Q: The target is a Holliday junction resolvase from Bacillota: MTNSINIVINGEPVPQPRPRFARRGKHVTAYDPINSKGYKVLVRVSVRNQYHDEPLTGPLHVELDVYRPIQKSLSKKERAKRLSGAHRPVVKGDIDNYFKAVTDACTGLLWVDDAQIVSTRSNKYYSDKPRVELSVTEIKEITR

The starting minibinder is: QNWTYRFEHPADVYTLLGTNADGRSWALVYEPDPNGRVSLAFALDGLRDRGFDDDELELSFPYEDKDGNLYVDTIRVRRSEVRRQ

Computed backbone of the complex, before any changes:
Amino acid sequence: MTNSINIVINGEPVPQPRPRFARRGKHVTAYDPINSKGYKVLVRVSVRNQYHDEPLTGPLHVELDVYRPIQKSLSKKERAKRLSGAHRPVVKGDIDNYFKAVTDACTGLLWVDDAQIVSTRSNKYYSDKPRVELSVTEIKEITR
Amino acid sequence: QNWTYRFEHPADVYTLLGTNADGRSWALVYEPDPNGRVSLAFALDGLRDRGFDDDELELSFPYEDKDGNLYVDTIRVRRSEVRRQ
């Protein structure tokens, strides 16, 4: 079978926002477009530090596991369920928007064009270590 | 007193990744001032507001310049030392 490239992106995951319509002010304000831009830089640095070869050019299977932070004001029972994966996030931050943010940032580094992604699997979880785990597998085609 | 961190290369936005002793991380995003600087006191306050109130933190600043070059600057700080005169 083929090898998998595994990338860890530490930090709270940021999903792709809606199109931007805010103008820039003179105060530094963290809002969706700025947060997304900064998160994508974090993704690109993480990828560059963990993958040093040329971008992949063939069809790809991509798996994305999103780990959201656990709120501090939870019962001990609920916290344990979130840590174990028994309870998963059903809050704002759609899985496809996390996928889009991460894969957009990877274009040009892991692969040439996100159109190469022909198969995916994505999950949302909670964790004490907020992060995204990305797995990329080349799909070998049998031509003969 | 507040430490001011100066980035070597210009960028449109800087990201701060704070990592505590347990390995938990949080990312904050900044626009730099015109001189490519960020206040460490402001950054540490932002992390505290997000529940990262550890005294020792590793701060990583990944950023990208206009040509697409990627950098990461990493410093270790004690929160108590940044607030001193």
């Amino acid at each position: 079978m083929t090898n998998s490239i595994n990338i860890v992106i530490n930090g709270e995951p940021v999903p792709q926002p809606r199109p931007r319509f805010a103008r820039r002010g003179k105060h530094v304000t963290a809002y969706d477009p700025i947060n997304s831009k900064g998160y994508k830089v974090l993704v690109r640095v993480s990828v560059r530090n963990q993958y040093h070869d040329e971008p992949l050019t063939g069809p790809l299977h991509v798996e994305l596991d999103v780990y959201r932070p656990i709120q501090k004001s939870l019962s001990k029972k609920e916290r344990a369920k979130r840590l174990s994966g028994a309870h998963r996030p059903v809050v704002k931050g759609d899985i496809d928007n996390y996928f889009k943010a991460v894969t957009d940032a990877c274009t040009g580094l892991l692969w040439v064009d996100d159109a190469q992604i022909v198969s995916t699997r994505s999950n949302k979880y909670y964790s004490d270590k907020p992060r995204v785990e990305l797995s990329v597998t080349e799909i070998k085609e049998i031509t003969r | 007193q507040n430490w001011t961190y100066r980035f070597e290369h210009p960028a449109d936005v800087y990201t701060l990744l704070g990592t505590n002793a347990d390995g938990r991380s949080w990312a904050l995003v900044y626009e730099p001032d015109p001189n490519g600087r960020v206040s460490l006191a402001f950054a540490l306050d932002g992390l505290r507001d997000r529940g990262f109130d550890d005294d020792e933190l590793e701060l990583s600043f990944p950023y990208e310049d206009k040509d697409g070059n990627l950098y990461v600057d990493t410093i270790r700080v004690r929160r108590s030392e940044v607030r001193r005169q």

A: All structures and outcomes here are computed predictions, with no experimental confirmation.

Q: The first mutant puts isoleucine in place of the binder's Val13, asparagine in place of Thr15, glutamate in place of Asp22 and glycine in place of Arg24. Their original contacts are uncertain. Is this positive, negative or null for predicted affinity?

A: Null, most likely. Neither design is placed reliably on the target, and the start remains the current lead.

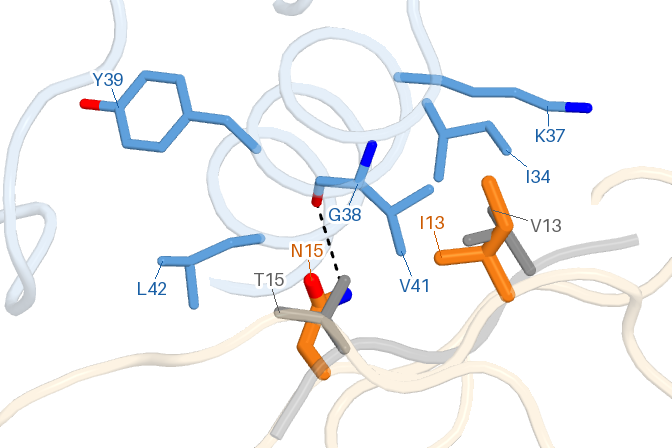
Isoleucine 13 and asparagine 15 are shown with target Ile34, Lys37, Gly38 and Val41, with old side chains gray, new ones orange and target residues blue. In every panel, a dashed line is a polar contact in that particular model; the text follows the consensus of the predictions, so the two can differ.

Q: Take serine in place of Val13, glycine in place of Asp22, and aspartate in place of both Glu31 and Glu64, all without known partners. Which is predicted to bind more tightly, mutant or current lead?

A: The current lead. The docking stays uncertain, and no single mutation can be blamed.

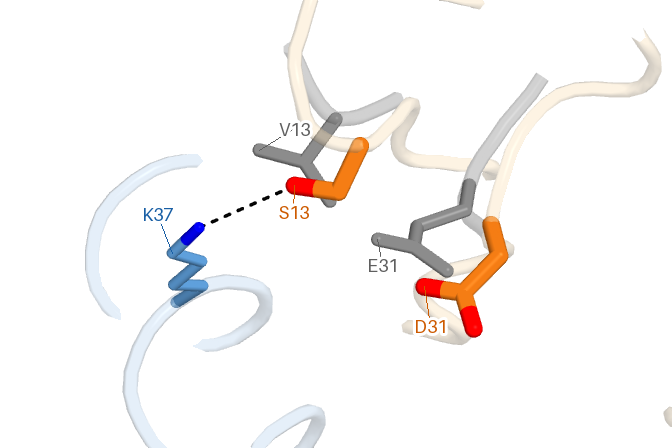
Aspartate 31 and serine 13 are shown with target Lys37, the old binder overlaid on the new pose.

Q: Consider glutamate in place of Val29, glutamine in place of Glu31, arginine in place of Glu64 and methionine in place of Tyr71, whose contacts are also unclear. Does this mutant outperform the current lead?

A: No, it is predicted to underperform, with no dependable structure to say why.

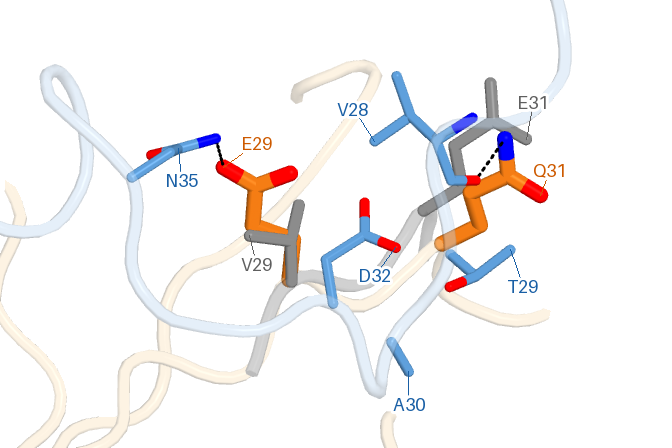
Glutamate 29 and glutamine 31 appear with target Ala30, Asp32 and Asn35, the old binder overlaid.

Q: Binder Glu64, in strand 5, has no established partner. Does leucine in its place, alone, undermine the current lead?

A: Yes, predicted binding suffers. The glutamate may matter, though the mutant's placement is too uncertain to show how.

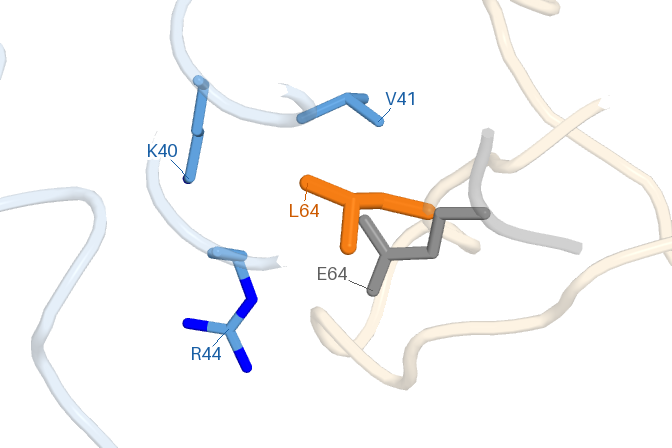
Leucine in place of Glu64 is shown with target Lys40, Val41 and Arg44.

Q: Does phenylalanine in place of Tyr30, a binder loop residue with unresolved contacts, help or hurt?

A: Neither, by prediction. The pose remains unsettled, and the hydroxyl seems to matter little here.

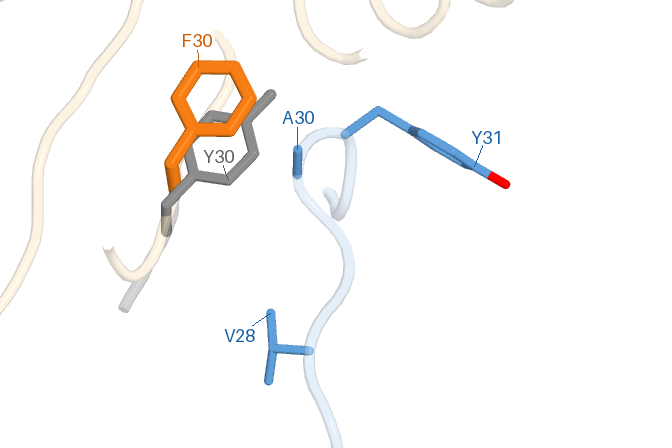
Phenylalanine in place of Tyr30 is shown with target Val28, Ala30 and Tyr31.

Q: Now take arginine in place of Trp26, valine in place of both Ala43 and Leu70, and methionine in place of Pro62, none with reliable contacts. Is that a downgrade?

A: Yes, a predicted downgrade. The mutations cannot be separated, and no trustworthy interface emerges.

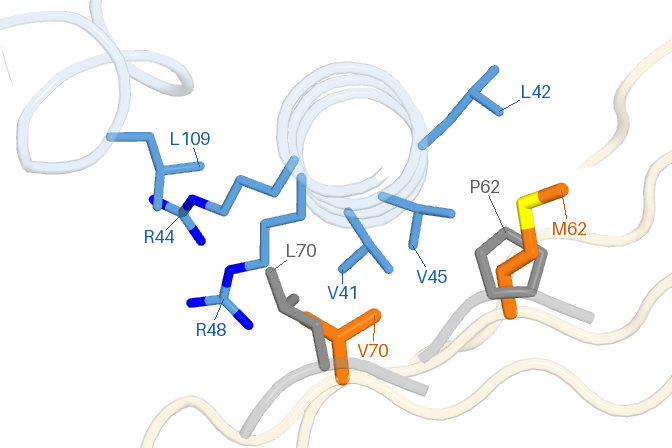
Valine 70 and methionine 62 appear with target Leu42, Arg44, Val45 and Arg48.

Q: How would you rate methionine in place of Glu64, whose partners are still undefined, for predicted affinity?

A: Negative, most likely, again without a clear pose. Every mutant replacing this glutamate fares worse, which suggests its combination of charge and reach is useful.

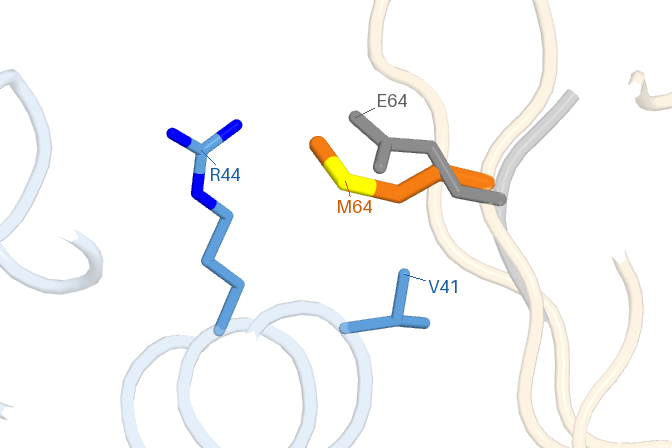
Methionine in place of Glu64 is shown with target Val41 and Arg44.

Q: Binder Leu17 lies in strand 2, its contacts unknown. With proline in its place, which design should bind more tightly?

A: The current lead is predicted to. No contacts explain it, but proline lacks a backbone amide hydrogen and may disrupt the sheet.

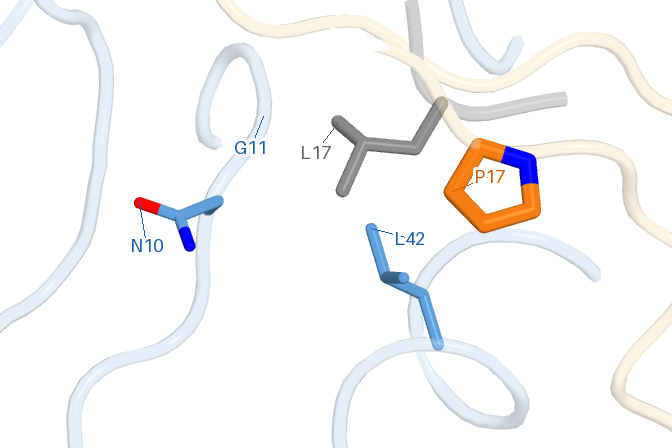
Proline in place of Leu17 is shown with target Asn10, Gly11 and Leu42.

Q: Is it correct that tryptophan in place of Leu70, a strand 6 residue with undetermined contacts, outperforms the current lead?

A: No, it is expected to underperform. The pose is doubtful, but since the mutant with the smaller valine also loses, leucine may simply fit best.

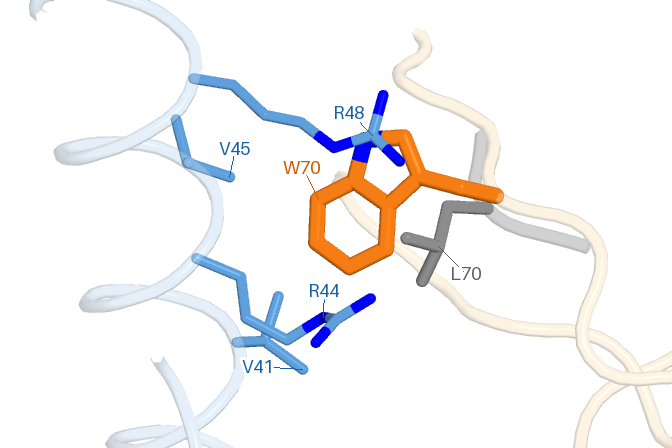
Tryptophan in place of Leu70 appears with target Arg44, Val45 and Arg48, the old binder overlaid.

Q: Does glutamate in place of Asp12, a binder loop residue with no assigned partner, undermine the current lead?

A: No, predicted binding improves, and this becomes the current lead. The binder now takes a credible pose, with the glutamate grazing target Lys37. Longer reach toward that positive charge may help, though so faint a contact explains little.

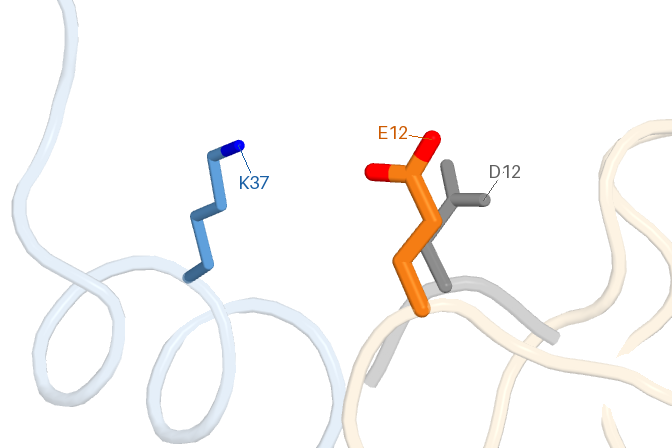
Glutamate in place of Asp12 is shown with target Lys37.

Q: Binder Phe42, in helix 1, makes no consistent contact with the target. Does glycine in its place help or hurt?

A: It helps, by prediction, and is carried forward. Glycine makes no lasting contact either, so the effect is presumably indirect.

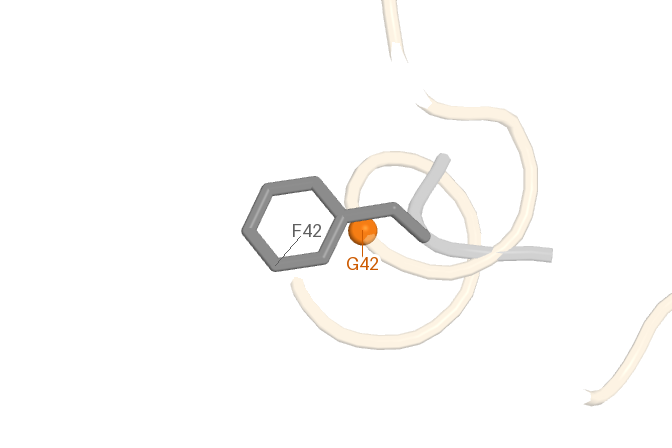
Glycine in place of Phe42 is shown, with no target residue near enough to draw.

Q: Binder Trp26, in strand 3, brushes target Gly11 and Glu12. Is lysine in its place a downgrade?

A: No, a predicted upgrade, and it joins the current lead. The lysine has no persistent partner, but binder Leu16 and Leu28 now rest against target Tyr31, and binder Ala27 against target Ile34. Binder Val29 and Pro62 leave target Gly38 and Leu42, and binder Arg50 loses its salt bridge to target Glu12. Removing the bulky ring may let the sheet settle against the target's Tyr31 loop.

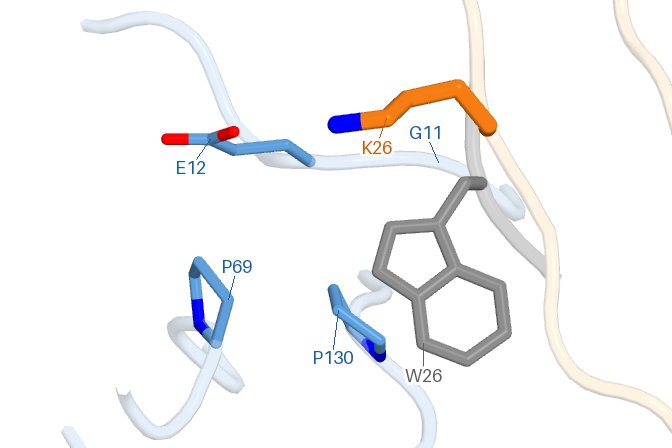
Lysine in place of Trp26 is shown with target Gly11, Glu12, Pro69 and Pro130.

Q: Neighbouring Ser25 lightly touches target Asn10 and Gly11. Rate glutamate in its place for predicted affinity.

A: Negative, most likely. The glutamate lies against target Asn10 and hydrogen-bonds to it, and binder Val29 regains target Gly38. However, binder Leu16 and Leu28 lose target Tyr31, and binder Asp22 loses a backbone hydrogen bond to target Lys129. The local gain apparently costs more elsewhere.

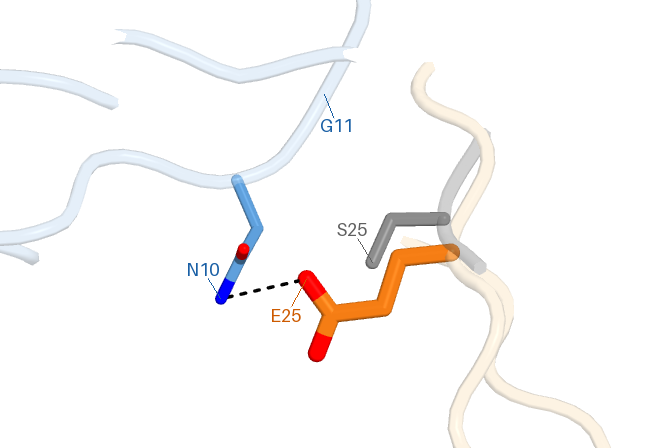
Glutamate in place of Ser25 is shown with target Asn10 and Gly11.

Q: Binder Gly23, also in strand 3, just reaches target Lys129. With tyrosine in its place, which design is predicted to bind more tightly?

A: The current lead. The tyrosine meets target Asn10 and the binder shifts, bringing its Val13 onto target Ile34 and its Lys26 onto target Glu12. Binder Leu16, Ala27 and Asp22 lose target Tyr31, Ile34 and Lys129, respectively. The large ring probably displaces a better arrangement.

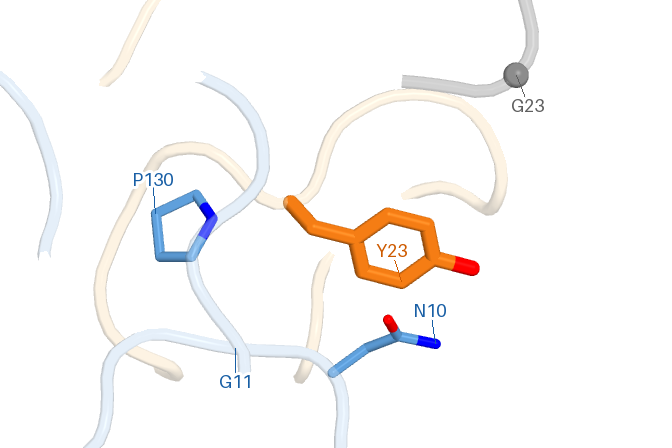
Tyrosine in place of Gly23 appears with target Asn10, Gly11 and Pro130, the old binder overlaid.

Q: Binder Tyr30 now rests on target Tyr31. Does valine in its place outperform the current lead?

A: Yes, by a large predicted margin, so it is kept. Valine still contacts target Tyr31, and binder Thr15 gains target Ile34 and Gly38, although binder Val29's packing and Arg50's salt bridge with target Asp32 are lost. Phenylalanine makes little difference in the starting design, so the benefit may come from a smaller side chain allowing a closer fit.

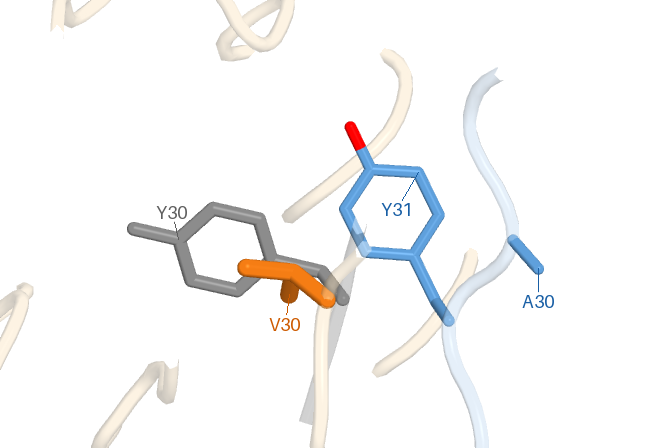
Valine in place of Tyr30 is shown with target Ala30 and Tyr31.

Q: Consider aspartate in place of binder Glu12, valine in place of Thr15, histidine in place of Val29 and methionine in place of Pro62. The glutamate forms a salt bridge with target Lys37, and the threonine touches target Ile34 and Gly38. Val29 pairs backbones with target Asp32 and touches Ile34, while the proline meets target Val45. Does this undermine the current lead?

A: No, it is predicted to build on it, and all four are kept. The restored aspartate retains the salt bridge, valine adds target Val41, and methionine adds target Leu42. Histidine adds packing with target Val28, backbone pairing with target Tyr31 and hydrogen bonds to target Asn35.

Elsewhere, binder Ala27 pairs backbones with target Ile34, Arg50 regains target Asp32, and Leu70 reaches target Leu109. Binder Val13 and Glu64 lose target Gly38 and Val41, and Glu31 loses its backbone bond to target Ala30. Fuller hydrophobic packing and added hydrogen bonds plausibly explain the gain, but no one mutation can take credit.

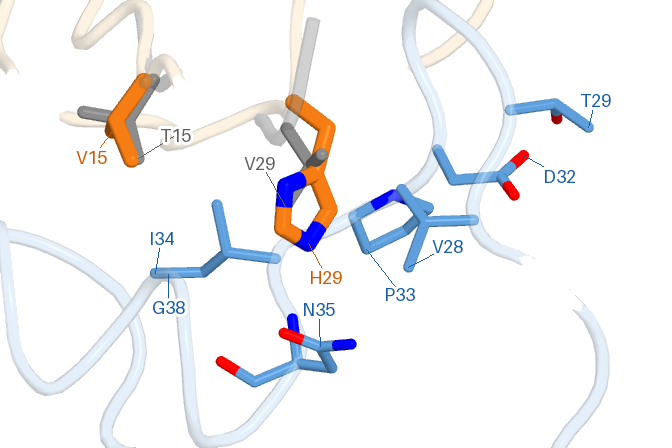
Histidine 29 and valine 15 appear with target Val28, Asp32, Ile34, Asn35 and Gly38.

Q: Which design ranks highest overall?

A: That mutant, which has a confidently modelled interface and is predicted to bind far better than the start. It differs by carrying Val15, Lys26, His29, Val30, Gly42 and Met62: QNWTYRFEHPADVYVLLGTNADGRSKALHVEPDPNGRVSLAGALDGLRDRGFDDDELELSFMYEDKDGNLYVDTIRVRRSEVRRQ

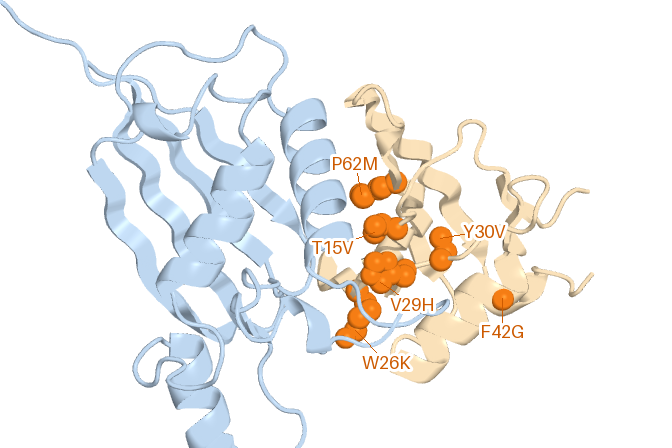
The whole final complex is shown with the target pale blue, the binder pale orange and side chains differing from the start as orange spheres.

Q: What does this target want from a binder?

A: The predictions favor a strand lying along the target's loop from Val28 to Asn35. Binder Ala27 and His29 supply backbone pairing, and the histidine also hydrogen-bonds to target Asn35. Binder Leu28 and a compact hydrophobic residue at 30 cover target Tyr31.

On the target's helix, they favor nonpolar side chains at binder positions 15, 62, 70 and 72, against target Val41, Leu42 and Val45. Complementary charges complete the interface: acids at binder 12 and 64 for target Lys37 and Arg44, and binder Arg50 for target Asp32.

They disfavor bulky aromatics at binder positions 23, 26, 30, 42 and 70, proline at 17, and nonpolar replacements for Glu64. They also argue against gaining contact with target Asn10 at the expense of the grip on target Tyr31.